# Substitutions in a nanobody designed against DsrH

The target is the DsrH protein from Bermanella.

Target sequence: MSHSNNLHLVQRSPFTHSSLKDCLNVASENDSILLMQDGVFALQQSLNPKQAIYAIKADCLARGLDTNLQNVQYLSMDEMVTLCSQHKQSISWF

Starting nanobody, numbered sequentially rather than by an antibody scheme: QVQLVESGGGLVQAGDSLTLSCAASGRTSRIAGMGWFRQHPGKEREFVASIRLINGNTYYADSVKGRFTISRDDVKNMVYLQMNSLKPEDTAVYYCAASQQNEGLTSVETYAYWGQGTQVTVSS

Predicted starting complex, target first:
Amino acid sequence: MSHSNNLHLVQRSPFTHSSLKDCLNVASENDSILLMQDGVFALQQSLNPKQAIYAIKADCLARGLDTNLQNVQYLSMDEMVTLCSQHKQSISWF
Amino acid sequence: QVQLVESGGGLVQAGDSLTLSCAASGRTSRIAGMGWFRQHPGKEREFVASIRLINGNTYYADSVKGRFTISRDDVKNMVYLQMNSLKPEDTAVYYCAASQQNEGLTSVETYAYWGQGTQVTVSS
Repeated sequence: MSHSNNLHLVQRSPFTHSSLKDCLNVASENDSILLMQDGVFALQQSLNPKQAIYAIKADCLARGLDTNLQNVQYLSMDEMVTLCSQHKQSISWF
Repeated sequence: QVQLVESGGGLVQAGDSLTLSCAASGRTSRIAGMGWFRQHPGKEREFVASIRLINGNTYYADSVKGRFTISRDDVKNMVYLQMNSLKPEDTAVYYCAASQQNEGLTSVETYAYWGQGTQVTVSS
């Protein structure tokens, strides 16, 4: 299944920054959200947006987070590059 | 949300080939993996094959490696199972399944969406 809308890269923890909240306020239903770096701490909340949710697996493991949530696709860095190429553009939130 | 419809099952002879198809519809943009499972009479569903959609990696049960091939057509939202060198022990109901997770694609528990199944019968 291909993506043609925006990919939002969320790099800051929702516990310290409003980046995810701001992202979700502007993201369209068909956009995707990629959690990376401290952004993966969002997975400690009940997170059920309409958008597809991705997380960098290495960033989760480095922070002691599980990689088994059913609504999350966990990616390697090579897969992140592939995901970026599948979207119209990437928007960073840090 | 996601609907899956299998087709292509039937009665064949040992040694024959058969191709199963699975059409996915609905909100398919969140699907991360798709797979095939089968259920022998009186048994639990067992893993057959799956594909990780982001990178195309495929996984196979040992009992089907070298004989079965999973493939996909992202434009048509189709997944296929090419079954070659069929044996009577391949007789089962085959189910298409889809997951929003891209990890654990060999486990029944990972898949949230299931088709109704299609019967494959291999006579000796």

All structures and outcomes here are computed predictions, not measurements.

## Q101T

The first mutant puts threonine in place of Gln101, a CDR3 residue that rests against target Gln70. The substitution is predicted to be helpful relative to the starting design, and the mutant becomes the reference, the best design so far. Thr101 keeps the Gln70 contact and adds hydrogen bonds to the backbone of target Leu69 and Val72. A hydroxyl held close to the main chain probably reaches these groups more readily than a long, flexible amide.

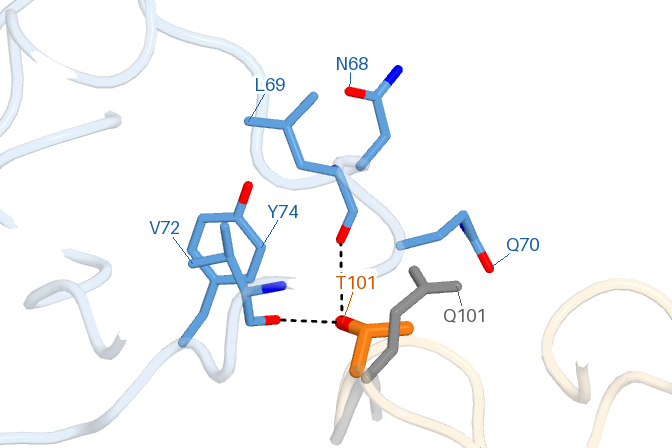
Q101T near target Leu69, Gln70 and Val72, with the old side chain in gray, the new one in orange and target residues in blue. The close-ups each come from a single predicted structure, whose polar contacts are dashed; the discussion ignores those that don't recur across predictions.

## E103T

Glu103 in CDR3 forms a salt bridge with target Lys57 and lies against Thr67 and Tyr74. With threonine here, the modelled interaction gets much weaker, and the reference stands. The mutant cannot be placed reliably on the target, plausibly because threonine has neither the charge nor the reach of glutamate.

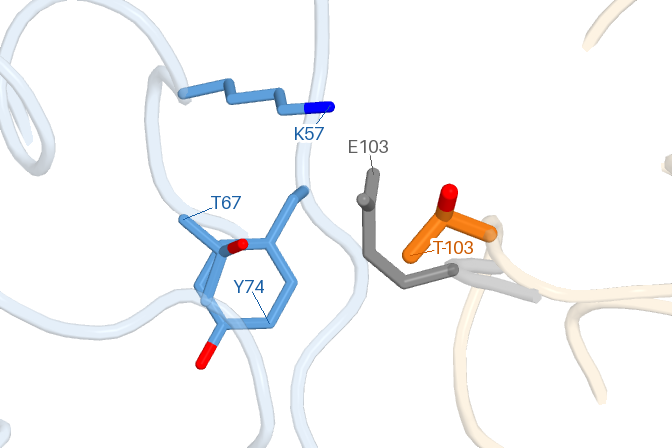
E103T overlaid on the earlier design's pose, beside target Lys57, Thr67 and Tyr74.

## T101I/N102K

Two CDR3 neighbours change together. Thr101 bonds to the target's Leu69 and Val72 backbone, while Asn102 touches target Gln73 and Tyr74 and hydrogen-bonds to the Tyr74 backbone. The pair is predicted to be very harmful and is dropped. No dependable binding arrangement emerges. Isoleucine lacks the hydroxyl and lysine replaces a compact amide with a long cation, so either could be responsible.

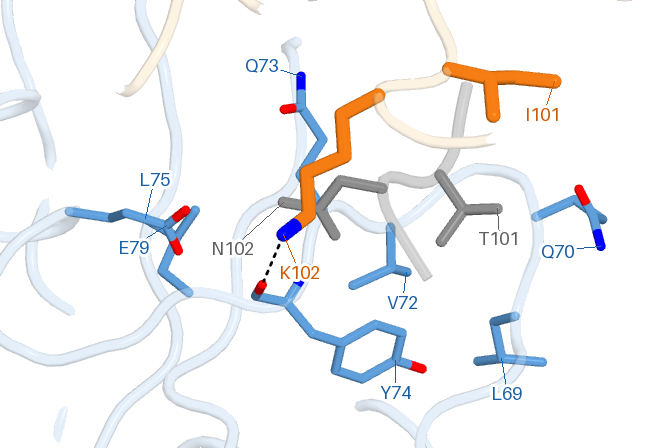
T101I/N102K with target Leu69, Gln70, Val72, Gln73 and Tyr74.

## S29D/A112L

Neither Ser29 in CDR1 nor Ala112 in CDR3 has a consistent contact with the target. When they become aspartate and leucine, the modelled interaction gets stronger, making this mutant the reference. Asp29 only grazes target His3, Ala52 and Tyr54, and Leu112 still has no stable contact. Elsewhere, binder Arg27 gains a hydrogen bond to the target's Glu29 backbone. An indirect effect on loop position is possible, but the credit cannot be assigned to either substitution.

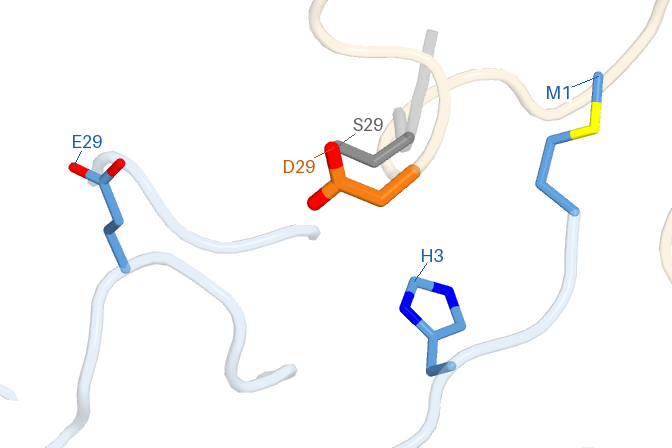
S29D near target Met1, His3 and Glu29.

## N55L

Leucine replaces Asn55, a CDR2 residue that hydrogen-bonds to Glu79 on a target helix. This is predicted to be very harmful, so asparagine stays. Leu55 lies against target Asp78, Glu79 and Thr82 but cannot supply the hydrogen bond. Binder Ile54 also loses target Leu75, and binder Arg27 loses its bonds to the target backbone. A hydrocarbon side chain appears poorly suited to this acidic patch.

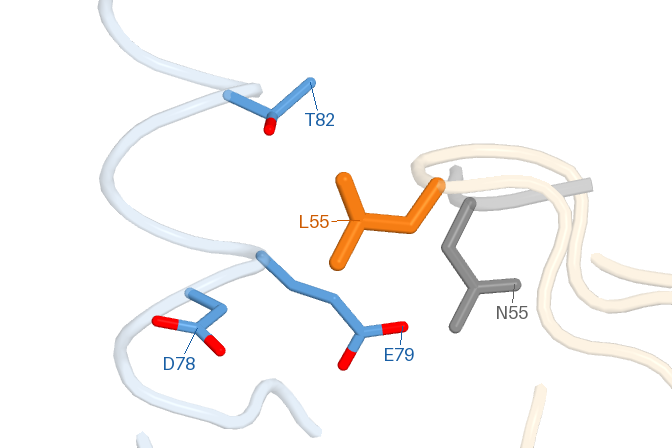
N55L beside target Asp78, Glu79 and Thr82.

## I54L

Ile54 in CDR2 nestles against target Leu75, Glu79, Thr82 and Leu83. Exchanging it for leucine is predicted to be harmless, though with no real gain the reference keeps isoleucine. Leu54 still meets Glu79 and Thr82 but loses both target leucines. The site seems to tolerate a different branching pattern in a hydrophobic side chain of equal size.

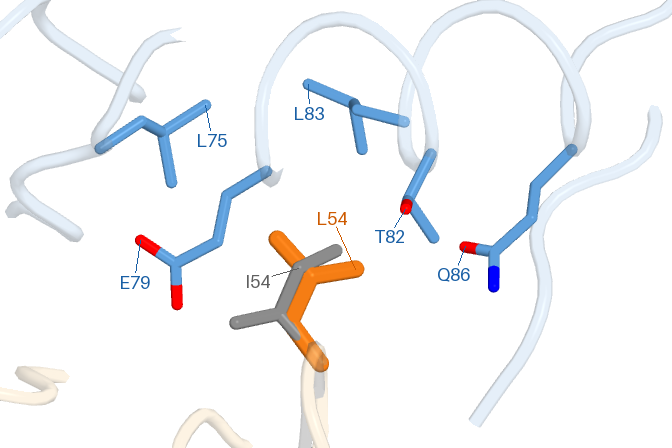
I54L with target Leu75, Glu79, Thr82 and Leu83.

## R27S/E103L

This mutant alters Arg27 in CDR1, which hydrogen-bonds to the backbone of target Glu29 and Lys50, and Glu103 in CDR3, which pairs with target Lys57 and touches Tyr74. The modelled interaction becomes far weaker, and neither substitution is kept. The position of the nanobody is now uncertain. Losing the acid at 103 may be enough, as E103T suggests, but the shortening of residue 27 could also contribute.

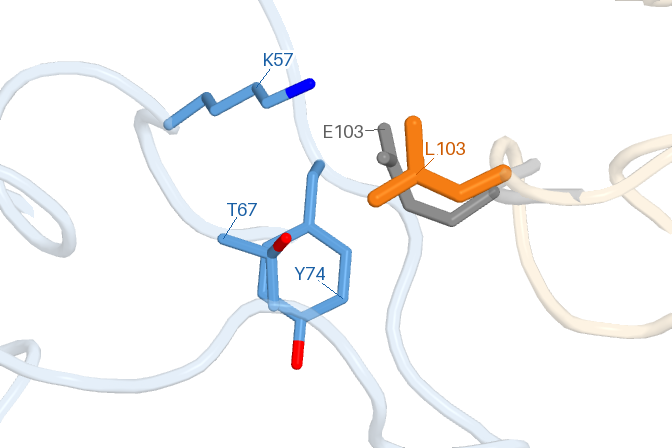
E103L overlaid on the earlier design's pose, beside target Lys57, Thr67 and Tyr74.

## T101Q

Glutamine returns to position 101, where threonine bonds to the target's Leu69 and Val72 backbone and meets Gln70 through packing and a main-chain hydrogen bond. The reversion is predicted to be very harmful, and Thr101 remains. Gln101 merely leans on Gln70, and binder Glu103 loses its contact with target Tyr74. A new bond from binder Arg30 to the target's Gln51 backbone does not appear to compensate. This supports the idea that the threonine hydroxyl secures CDR3.

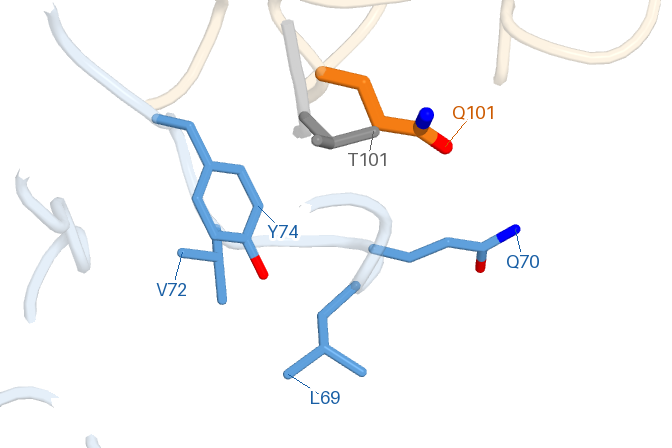
T101Q near target Leu69, Gln70, Val72 and Tyr74.

## Q100I

Gln100 in CDR3 only brushes the target stretch from Gln70 to Gln73. With isoleucine in its place, the modelled interaction gets much weaker, and the reference is retained. Ile100 sits against target Asn71, but binder Thr101 loses its main-chain bond to target Gln70, and binder Arg27 its bond to the target's Glu29 backbone. Branching next to the main chain may shift CDR3 away from its best fit.

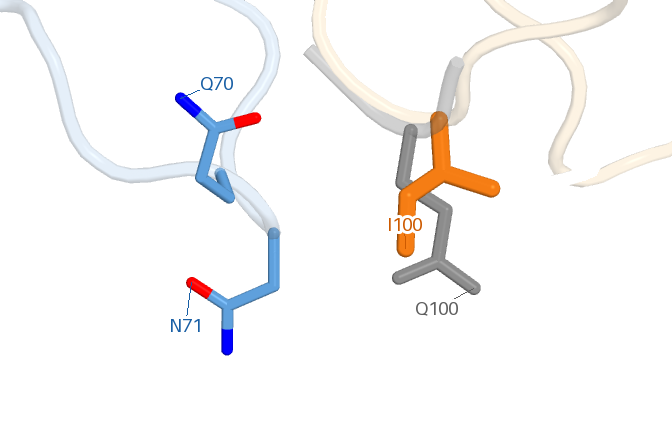
Q100I beside target Gln70 and Asn71.

## T28A/T101I

Alanine replaces Thr28 in CDR1, which makes glancing contact with target Met1, and isoleucine replaces Thr101, which bonds to the target's Leu69, Gln70 and Val72. The combination is predicted to be very harmful and is not carried forward. It yields no trustworthy model of the complex. Loss of the Thr101 hydroxyl is the likelier cause, since isoleucine copies only the branching of threonine, but T101I is never tested alone.

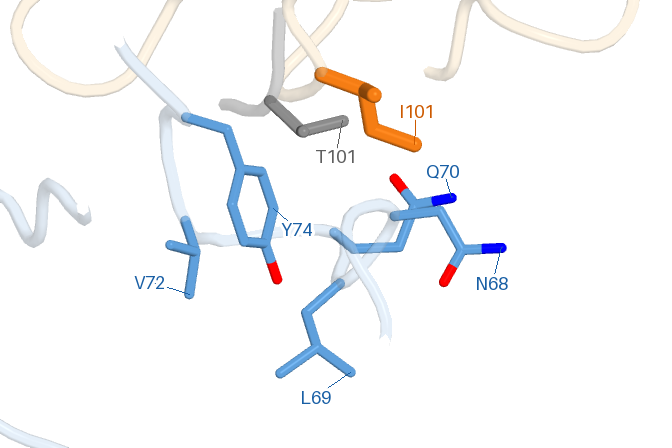
T101I near target Leu69, Gln70, Val72 and Tyr74.

## E103D

Aspartate shortens binder Glu103, the partner of target Lys57 and Tyr74, by one methylene group. The modelled interaction weakens sharply, so glutamate stays. Asp103 preserves the salt bridge but no longer touches Tyr74. Binder Thr101, Ile54 and Arg27 also lose contacts with target Gln70, Leu75 and Glu29, respectively. Charge alone seems insufficient: the shorter acid may reach Lys57 only by displacing the rest of the interface.

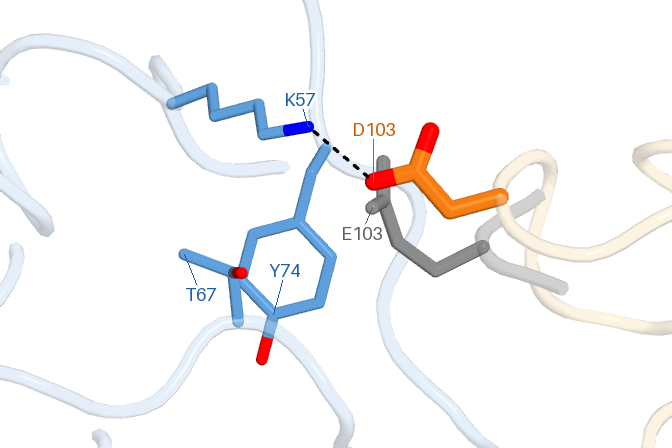
E103D with target Lys57, Thr67 and Tyr74.

## A32G

Ala32 in CDR1 rests against Gln73 on a target strand. Removing its methyl group is predicted to be very helpful, and this mutant becomes the reference. Gly32 has only a faint contact with Gln73, while binder Arg30 now lies against target Gln51 and binder Gln100 against target Asn71. Binder framework residue Asn77 loses its contact with target Met1. The extra room or backbone freedom of glycine may let CDR1 and CDR3 settle more snugly.

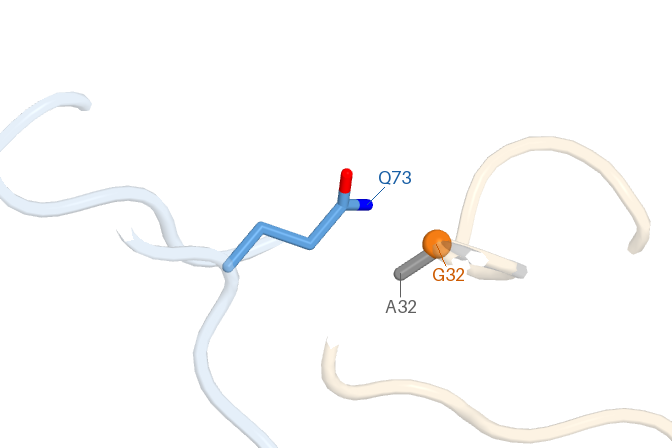
A32G beside target Gln73.

## N102D

Asn102 in CDR3 contacts target Gln73 and hydrogen-bonds to the Tyr74 backbone. Aspartate at this position is predicted to be very harmful, leaving the reference unchanged. The mutant has no well-defined placement on the target. Aspartate has nearly the same shape as asparagine, but it is charged and cannot donate a side-chain hydrogen bond. The target strand therefore seems to favor a neutral amide, which also fits the result for T101I/N102K.

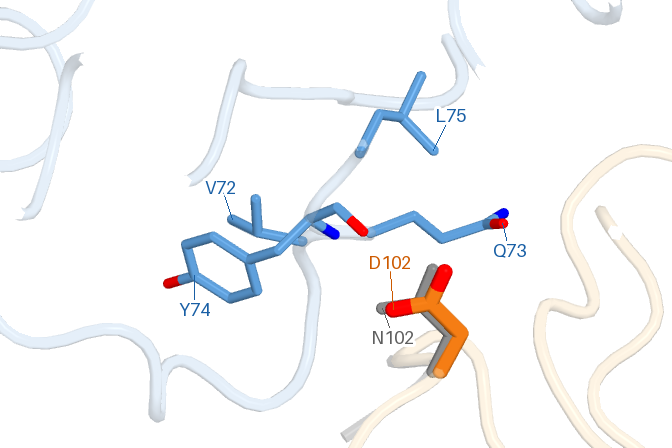
N102D overlaid on the earlier design's pose, near target Val72, Gln73, Tyr74 and Leu75.

## T101Q in the Gly32 background

Glutamine again replaces binder Thr101, which still bonds to the backbone of target Leu69, Gln70 and Val72. The modelled interaction gets far weaker, and threonine is kept. This time the complex cannot be modelled with confidence, suggesting that Gly32 does not relieve the need for the hydroxyl.

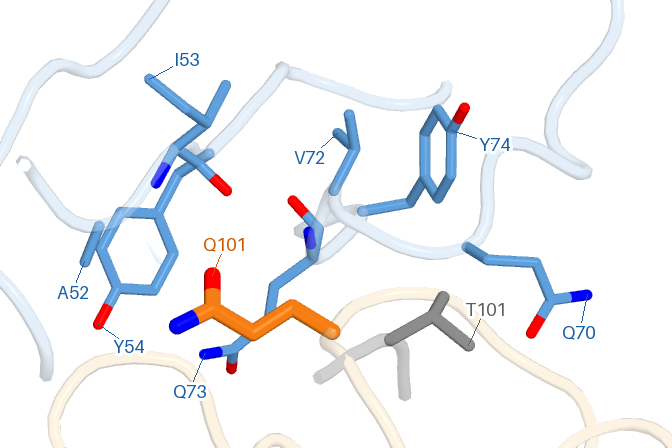
T101Q overlaid on the earlier design's pose, near target Gln70, Val72, Gln73 and Tyr74.

## R27K

Arg27 in CDR1 now forms a salt bridge with target Glu29 as well as hydrogen bonds to the Glu29 and Lys50 backbone. Lysine is predicted to be harmful here and is not adopted. Lys27 trades those interactions for a hydrogen bond to target Asn30, and binder Arg30 loses its contact with target Gln51. The broad guanidinium group of arginine probably spans the two target loops in a way that a single amine cannot.

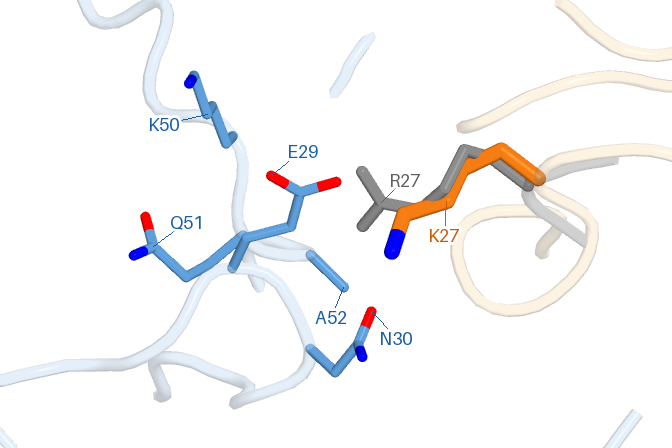
R27K with target Glu29, Asn30 and Lys50.

## D29Y/I31Y

Tyrosines replace two CDR1 residues: Asp29, which skims target Ala52 and Tyr54, and Ile31, which skims target Gln73. The modelled interaction gets weaker, so the reference stands. Tyr29 finds no lasting contact, while the Tyr31 backbone hydrogen-bonds to target Gln73. Binder Arg27 and Arg30 both lose their bonds to the target backbone. The added bulk may reshape CDR1, although the effects of the two tyrosines cannot be separated.

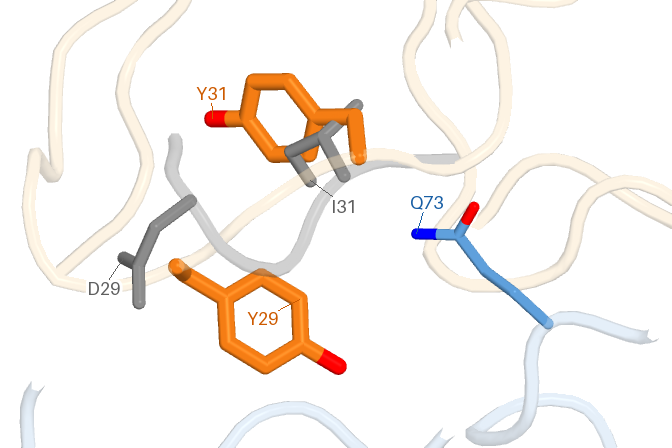
D29Y/I31Y beside target Gln73.

## The resulting design

The best design overall carries S29D/A32G/Q101T/A112L. Its modelled interaction is much stronger than that of the starting nanobody, and its interface is predicted with confidence.

Final sequence: QVQLVESGGGLVQAGDSLTLSCAASGRTDRIGGMGWFRQHPGKEREFVASIRLINGNTYYADSVKGRFTISRDDVKNMVYLQMNSLKPEDTAVYYCAASQTNEGLTSVETYLYWGQGTQVTVSS

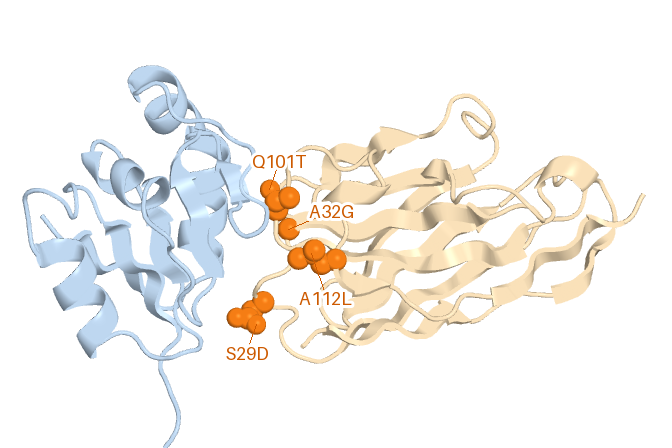
The whole final complex, with the target in pale blue, the binder in pale orange and side chains that differ from the start as orange spheres.

## What the predictions favor

DsrH appears to want precisely placed polar groups, many of them directed at its backbone. In CDR3, the predictions favor a short hydroxyl side chain at 101 for target Leu69 and Val72, a neutral amide at 102 for the Gln73–Tyr74 strand, and a full-length glutamate at 103 for Lys57 and Tyr74. Glutamine is preferred to isoleucine at 100.

In CDR2, they favor a hydrogen-bonding residue at 55 facing target Glu79, and accept either isoleucine or leucine at 54. In CDR1, they favor arginine at 27 for target Glu29 and Lys50, and glycine at 32 beside target Gln73. Binder Arg30, which meets target Lys50 to Ala52, and binder Arg52, which meets target Tyr74 and Glu79, also carry the interface but are never varied. Binder Asp29 and Leu112 are supported only as a pair.

The predictions argue against replacing the polar contact residues with hydrophobic ones and against placing tyrosines at both 29 and 31. They also call for caution with seemingly conservative exchanges, since E103D, N102D and R27K each weaken the modelled interaction.